# Nanobody design against a Dabb family protein

The target is a Dabb family protein from Propionibacteriales.

Target sequence: MTAPHQAQPPLQHIVLLKFPQALTATDDAEMRAMVAGWPDAIGSMDELHFGGDLTGERTRGYQYLMFTVFADADTLASYVAHPAHQEFVAWLDARGCERLAFDYYLDESTRFA

Starting nanobody, numbered sequentially like the target: QVQLQESGGGLVQPGGSLRLSCAASGRTENIYLMSWFRQAPGKEREFVAVAVWSSDKAFYADSVQGRFTVSRDDAKNTVYLQMNSLKPEDTAVYYCAIRTGDYSYNDAEYWGQGTQVTVSA

A model of the two together, with the target as the first chain:
Amino acid sequence: MTAPHQAQPPLQHIVLLKFPQALTATDDAEMRAMVAGWPDAIGSMDELHFGGDLTGERTRGYQYLMFTVFADADTLASYVAHPAHQEFVAWLDARGCERLAFDYYLDESTRFA
Amino acid sequence: QVQLQESGGGLVQPGGSLRLSCAASGRTENIYLMSWFRQAPGKEREFVAVAVWSSDKAFYADSVQGRFTVSRDDAKNTVYLQMNSLKPEDTAVYYCAIRTGDYSYNDAEYWGQGTQVTVSA
């Protein structure tokens, strides 16, 4: 046990988005296009999924979920600071979007299958 | 732990101009967005403009596009809203807001107290 640093498990970062009114088809497409560009522009995510709620009414008004996995906290911090991500946050703020974020380590204590 | 102070509001005739300032103080090292919102009497607060700190990008509400411009002075931790061709519909209390972030993935949002802009014929 002589290692000065321990590798962290991947970090699960989930964000739900709630707009005060449902987005128009044009805004929805624009939002998805911004996120679709992140693998090329940012390039630090192990996983990126982004989708709209299928069922309605059971999400307390949240309409979208962004699912991301990062190798460690430093890569998550780099993502948060990246200009492409900051522009997305500005885009959300312009539309009154509320966010709910949830993080945990992705390891055997949290992955059961 | 960030304080915001707006200034520069006042009474102006239609077609006139004003420049609002929003000065940030306190723990300002991780600011990444600075925004302007406004609230007219009896209405919901609405988005006006946002400046992205790490780039030259800014976004504007459709109702102010082409008339309002954000700019910033990084040395003073201050953002400005230049408002030209003002209309009576621009009458509102204008609020500055900022977002900060850190390595712990948490965002924090801070709001100023507001500055009154009145555009009266």

All structures and outcomes here are computed predictions, and none has been checked by experiment.

## Position 105, CDR1 and CDR2

Is Y105R predicted to bind better than the template, the best design so far? No, it's on par. In the binder's CDR3, Y105 rests against target L11, A73 and L76, while arginine only grazes target D103 as the nanobody shifts. The tyrosine's packing seems dispensable, and the starting design remains the template.

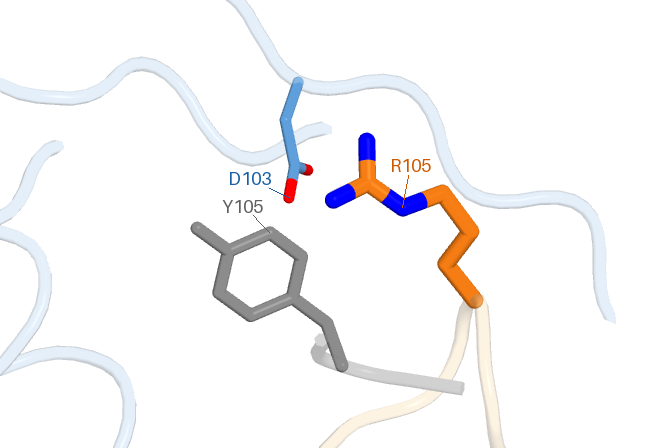
Y105R near target D103, with the old binder overlaid on the new pose and, as in all close-ups, the old side chain gray, the new orange and target residues blue. Dashes in these pictures mark polar contacts in a single prediction; some don't hold up in repeat predictions, and the text doesn't count them.

Does Y32V/V52K improve predicted binding, or is it a liability? It's a severe liability. In the template, CDR1's Y32 lies against target Q86 and V89, and CDR2's V52 against E87. Lysine might seem to suit that glutamate, but the variant has no reliable placement, so neither replacement can be singled out.

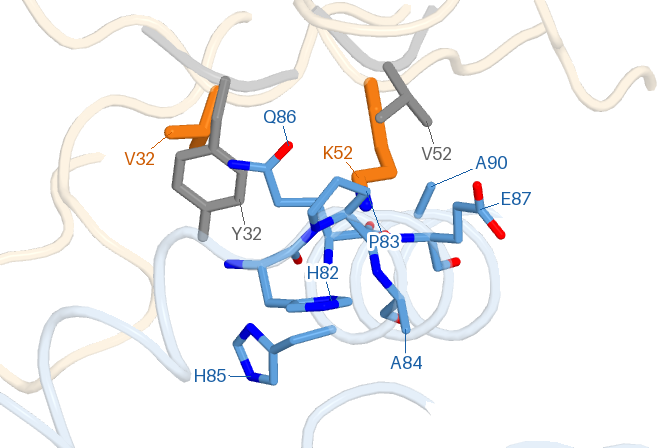
Y32V/V52K overlaid on the earlier pose, near target P83, Q86, E87 and A90.

What happens to predicted binding with V52G/Y105N? It falls sharply, and no convincing complex emerges. The step removes valine's contact with target E87 and tyrosine's with L11, A73 and L76. Since position 105 has already tolerated a replacement, the likelier culprit is glycine, which offers no side chain for packing.

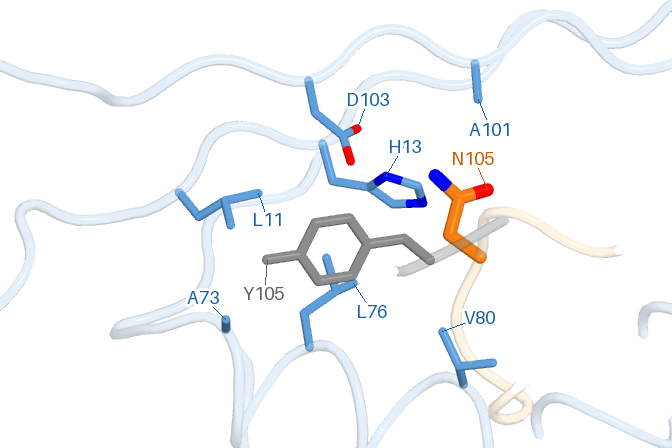
Y105N overlaid on the earlier pose, near target L11, A73 and L76.

## Binder position 99 and its surroundings

Is S55Y/R99W a gain or a loss for predicted binding? Seemingly a wash. The binder's R99, in CDR3, forms a salt bridge with target D93, though close to the like charge of the target's own R99. Tryptophan trades this for contact with V89 in a shifted pose. In CDR2, where S55 hardly reaches target E87, tyrosine hydrogen-bonds to it and meets P83, perhaps compensating.

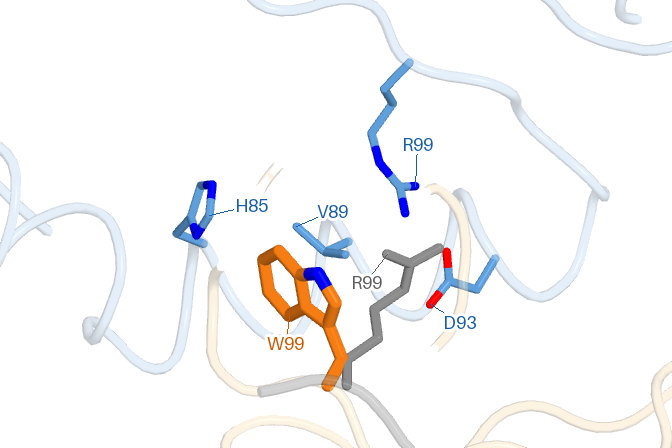
R99W beside target V89, D93 and R99.

Is R99N alone a predicted improvement? No, it's a step backward. Short, uncharged asparagine only brushes target D93. The salt bridge apparently outweighs any repulsion from target R99.

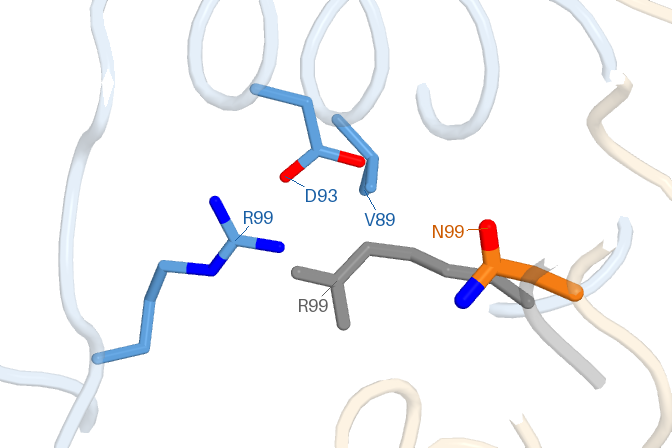
R99N near target V89, D93 and R99.

Does R99G/Y105R help or hurt the modelled binding? Neither; it's neutral. Both positions lose steady contact, and the nanobody resettles with its Y32 against target A81, V52 against Q86 and F59 against W91. The D93 bridge is therefore not essential in every pose, although the contacts don't explain why this step fares better than R99N.

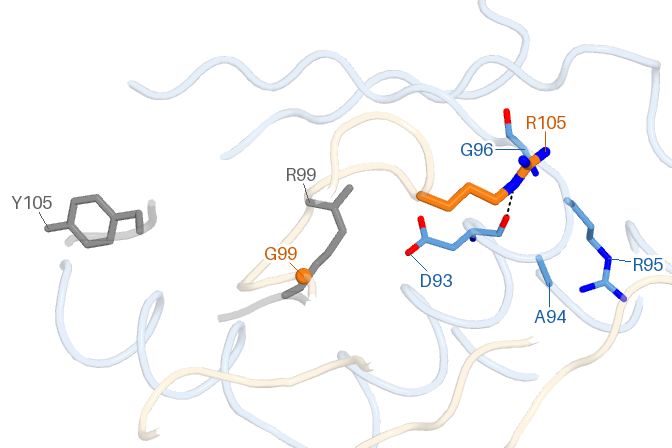
R99G/Y105R near target D93, A94 and G96, with the old binder overlaid on the new pose.

What happens to binding with Y32L? It likely stays put. Tyrosine touches target Q86 and V89, whereas leucine touches A81 and Q86, and the binder's L33 also reaches Q86. An aromatic ring seems unnecessary on this part of the helix.

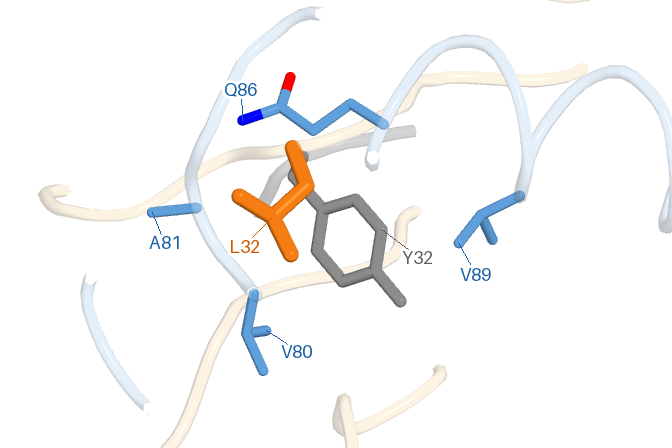
Y32L beside target A81, Q86 and V89.

Does R99L come out as a predicted gain or loss? Seemingly a loss. Leucine scarcely meets target D93, the pose moves, and the binder's Y105 leaves A73 and L76. Polar and hydrophobic single replacements have now both fallen short here, suggesting that arginine's charge and reach are useful.

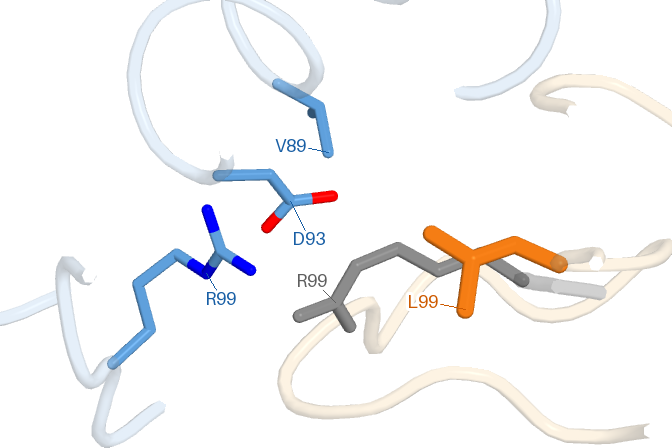
R99L near target V89, D93 and R99.

## CDR2, position 33 and position 105

Is S55M/F59N expected to improve on the template? No, it's a long step backward. Methionine reaches target P83, but asparagine gives up the contact that CDR2's F59 makes with A90. Losing a ring that covers the small, nonpolar alanine is a plausible cause, though neither replacement is tried alone.

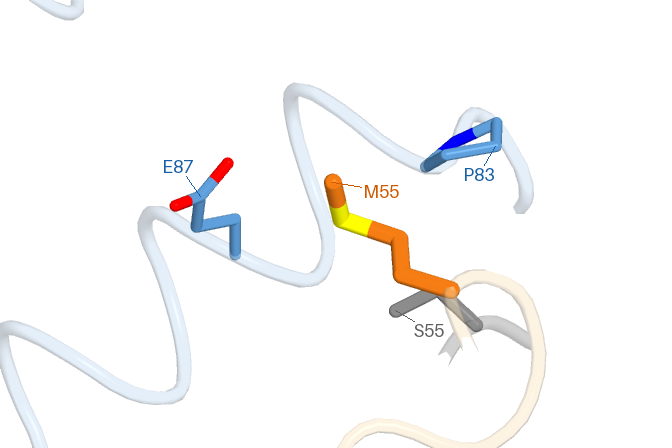
S55M beside target P83 and E87.

Is Y105S an asset or a liability for predicted binding? Neither. Serine loses the tyrosine's contacts with target L11, A73 and L76 and makes no lasting ones, while the binder's V52 picks up Q86 in a shifted pose. Again, that patch seems optional.

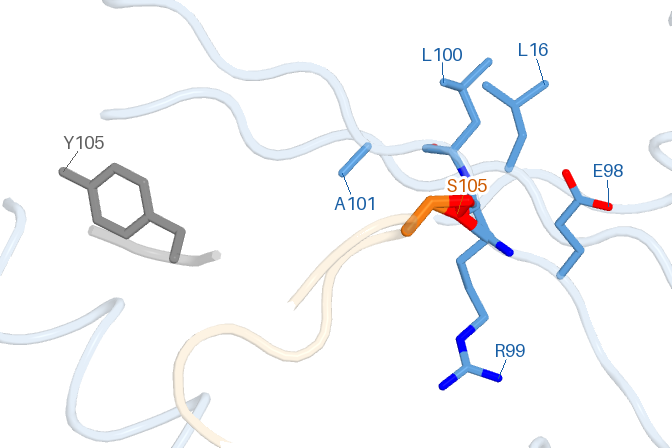
Y105S near target E98, R99 and L100, with the old binder overlaid on the new pose.

Where does binding go with L33F? It likely goes down. CDR1's L33 sits against target V89 and A90; phenylalanine keeps both and adds D93. However, the binder's Y32 loses V89 and its Y105 loses A73, so the larger ring may disturb the fit.

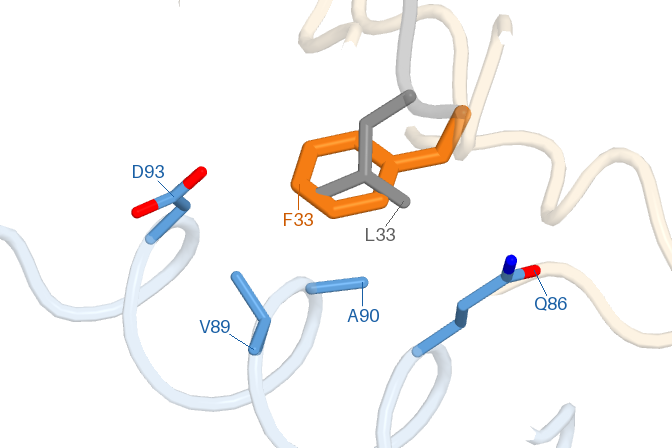
L33F beside target V89, A90 and D93.

Is L33G/Y105R a gain or a loss in the prediction? Seemingly a loss. The pose shifts and R105 forms a salt bridge with target D103, but glycine abandons V89 and A90. Because Y105R alone is neutral on this template, the missing leucine is probably responsible.

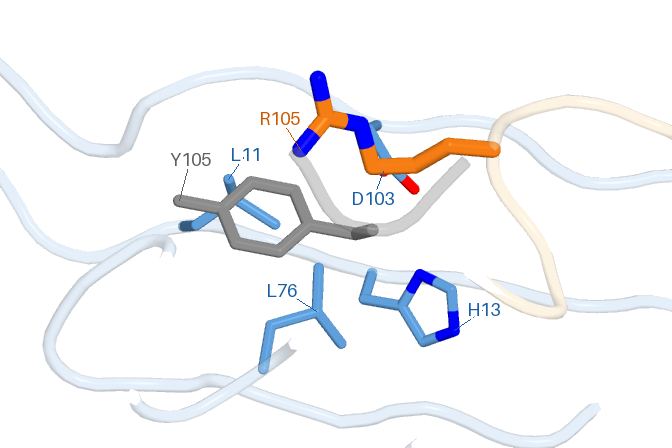
Y105R near target L11, L76 and D103, with the old binder overlaid on the new pose.

Is S55R/K57Y predicted to beat the template? No, it's on par. In CDR2, K57 forms a salt bridge with target E87, and tyrosine keeps only the packing. R55 takes over the bridge and touches P83 as the pose adjusts. Moving the positive charge along the loop appears to be an even trade.

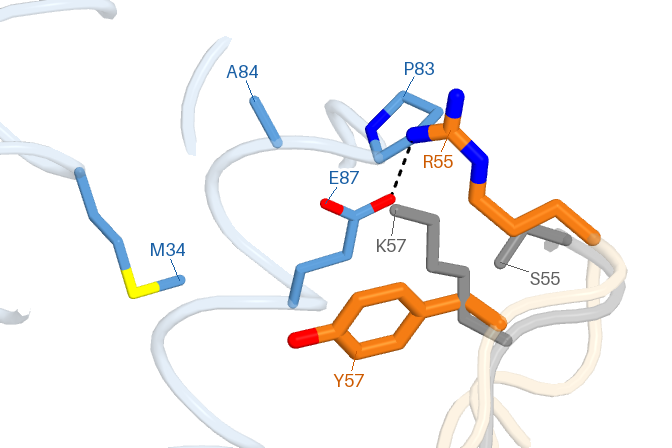
S55R/K57Y beside target P83 and E87.

Does L33E/S55P strengthen or weaken predicted binding? It weakens it greatly, leaving no dependable pose. Glutamate would put a negative charge where leucine covers target V89 and A90, near acidic D93. Proline, replacing a serine that just skims E87, could distort CDR2. Either or both may be at fault.

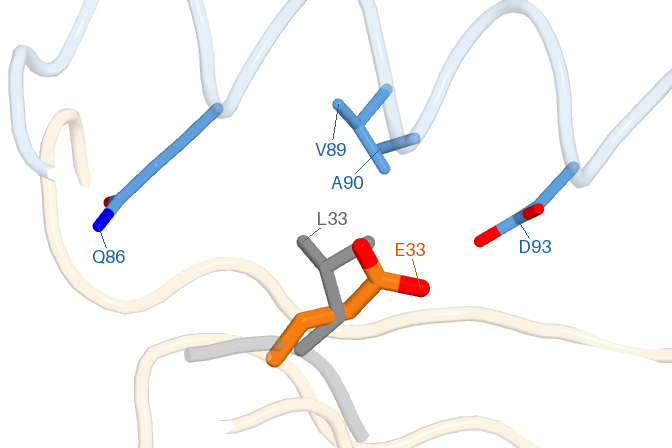
L33E near target V89, A90 and D93.

## Position 32 and the CDR2 and CDR3 loops

What happens to binding with Y32R/Y103R? It likely goes up, and this becomes the template. R32 lies against target A81 and Q86, where tyrosine met Q86 and V89. Binder position 103, in CDR3, has no steady contact before or after. The binder's S55 gains a hydrogen bond to E87 while S54 loses one to Q86. Added positive charge may suit this acidic helix, but neither arginine forms a salt bridge, and the credit cannot be divided.

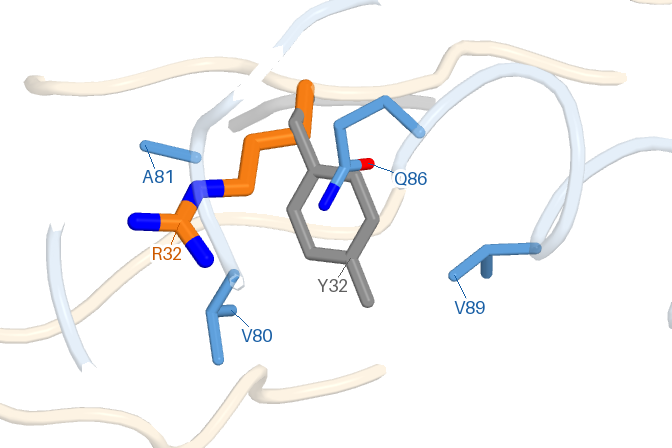
Y32R beside target A81, Q86 and V89.

Is R32L/D56G then a predicted gain or loss? Seemingly a gain, and both replacements are carried forward. Leucine keeps arginine's contacts with target A81 and Q86, while CDR2's position 56 has no lasting contact as aspartate or glycine. The binder's F59 regains A90 and adds W91, though L33 loses A90 and S55 its bond to E87. Glycine may let the loop settle or remove an unwelcome negative charge, but its effect is not isolated.

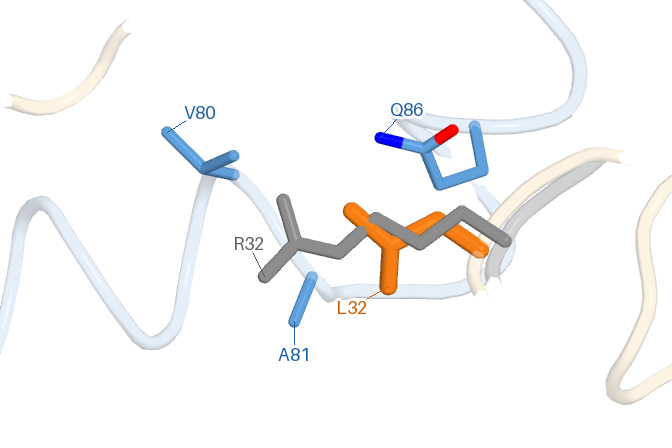
R32L beside target V80, A81 and Q86.

Is Y105R a predicted improvement on this template? Yes, and it is kept. Tyrosine's contacts with target L11, A73 and L76 give way to an arginine that rests on D93 and hydrogen-bonds to its backbone. The binder's framework F47 also reaches D93, and its D102 meets V80 and forms a salt bridge with target R99. The same replacement is neutral in the first step, so its value evidently depends on the rest of the binder.

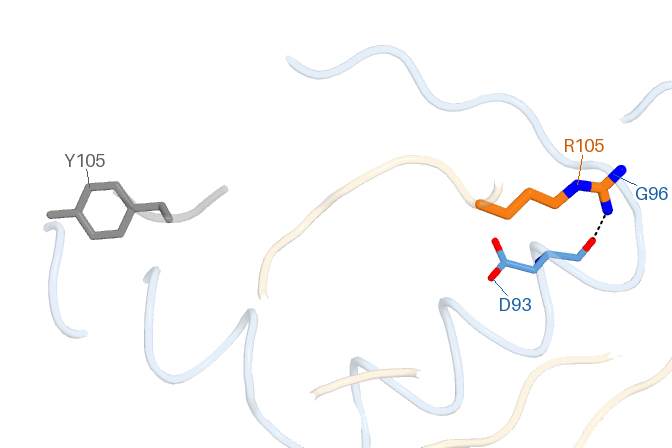
Y105R near target D93 and G96, with the old binder overlaid on the new pose.

## The resulting interface

The best design carries Y32L/D56G/Y103R/Y105R. It is predicted to bind far better than the start, with a confidently modelled interface.

Final nanobody: QVQLQESGGGLVQPGGSLRLSCAASGRTENILLMSWFRQAPGKEREFVAVAVWSSGKAFYADSVQGRFTVSRDDAKNTVYLQMNSLKPEDTAVYYCAIRTGDRSRNDAEYWGQGTQVTVSA

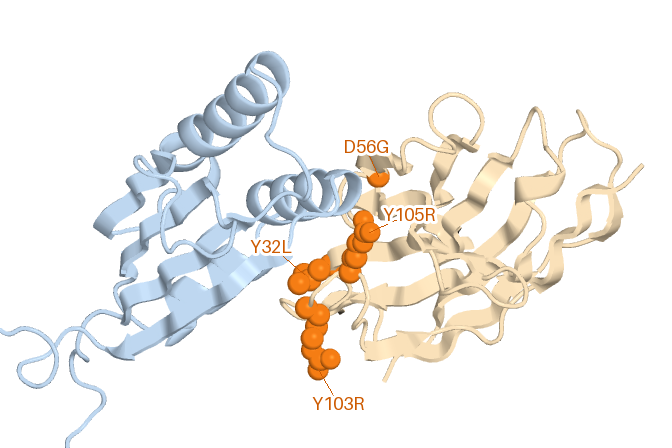
The final complex, with the target pale blue, the binder pale orange and side chains that differ from the start as orange spheres.

What does this target want from a binder? The predictions favor nonpolar side chains along its helical face from A81 to A94. Binder L32 and L33 cover A81, Q86 and V89, V50 and V52 meet Q86, E87 and A90, and aromatic F47 and F59 lie over A90, W91, D93 and A94. Position 32 accepts several side chains, whereas leucine fares best of those tried at 33.

Around that core, they favor complementary charges: a positive residue in CDR2 near target E87, arginines at binder 99 and 105 beside D93, and binder D102 opposite target R99. The binder's R103 adds a backbone hydrogen bond to that same target arginine. Packing on target L11, A73 and L76 appears unnecessary.

The predictions argue against phenylalanine at binder 33 and against asparagine or leucine alone at 99. With less certainty, since these come from paired replacements, they also discourage glycine or glutamate at 33, glycine or lysine at 52, and asparagine at 59.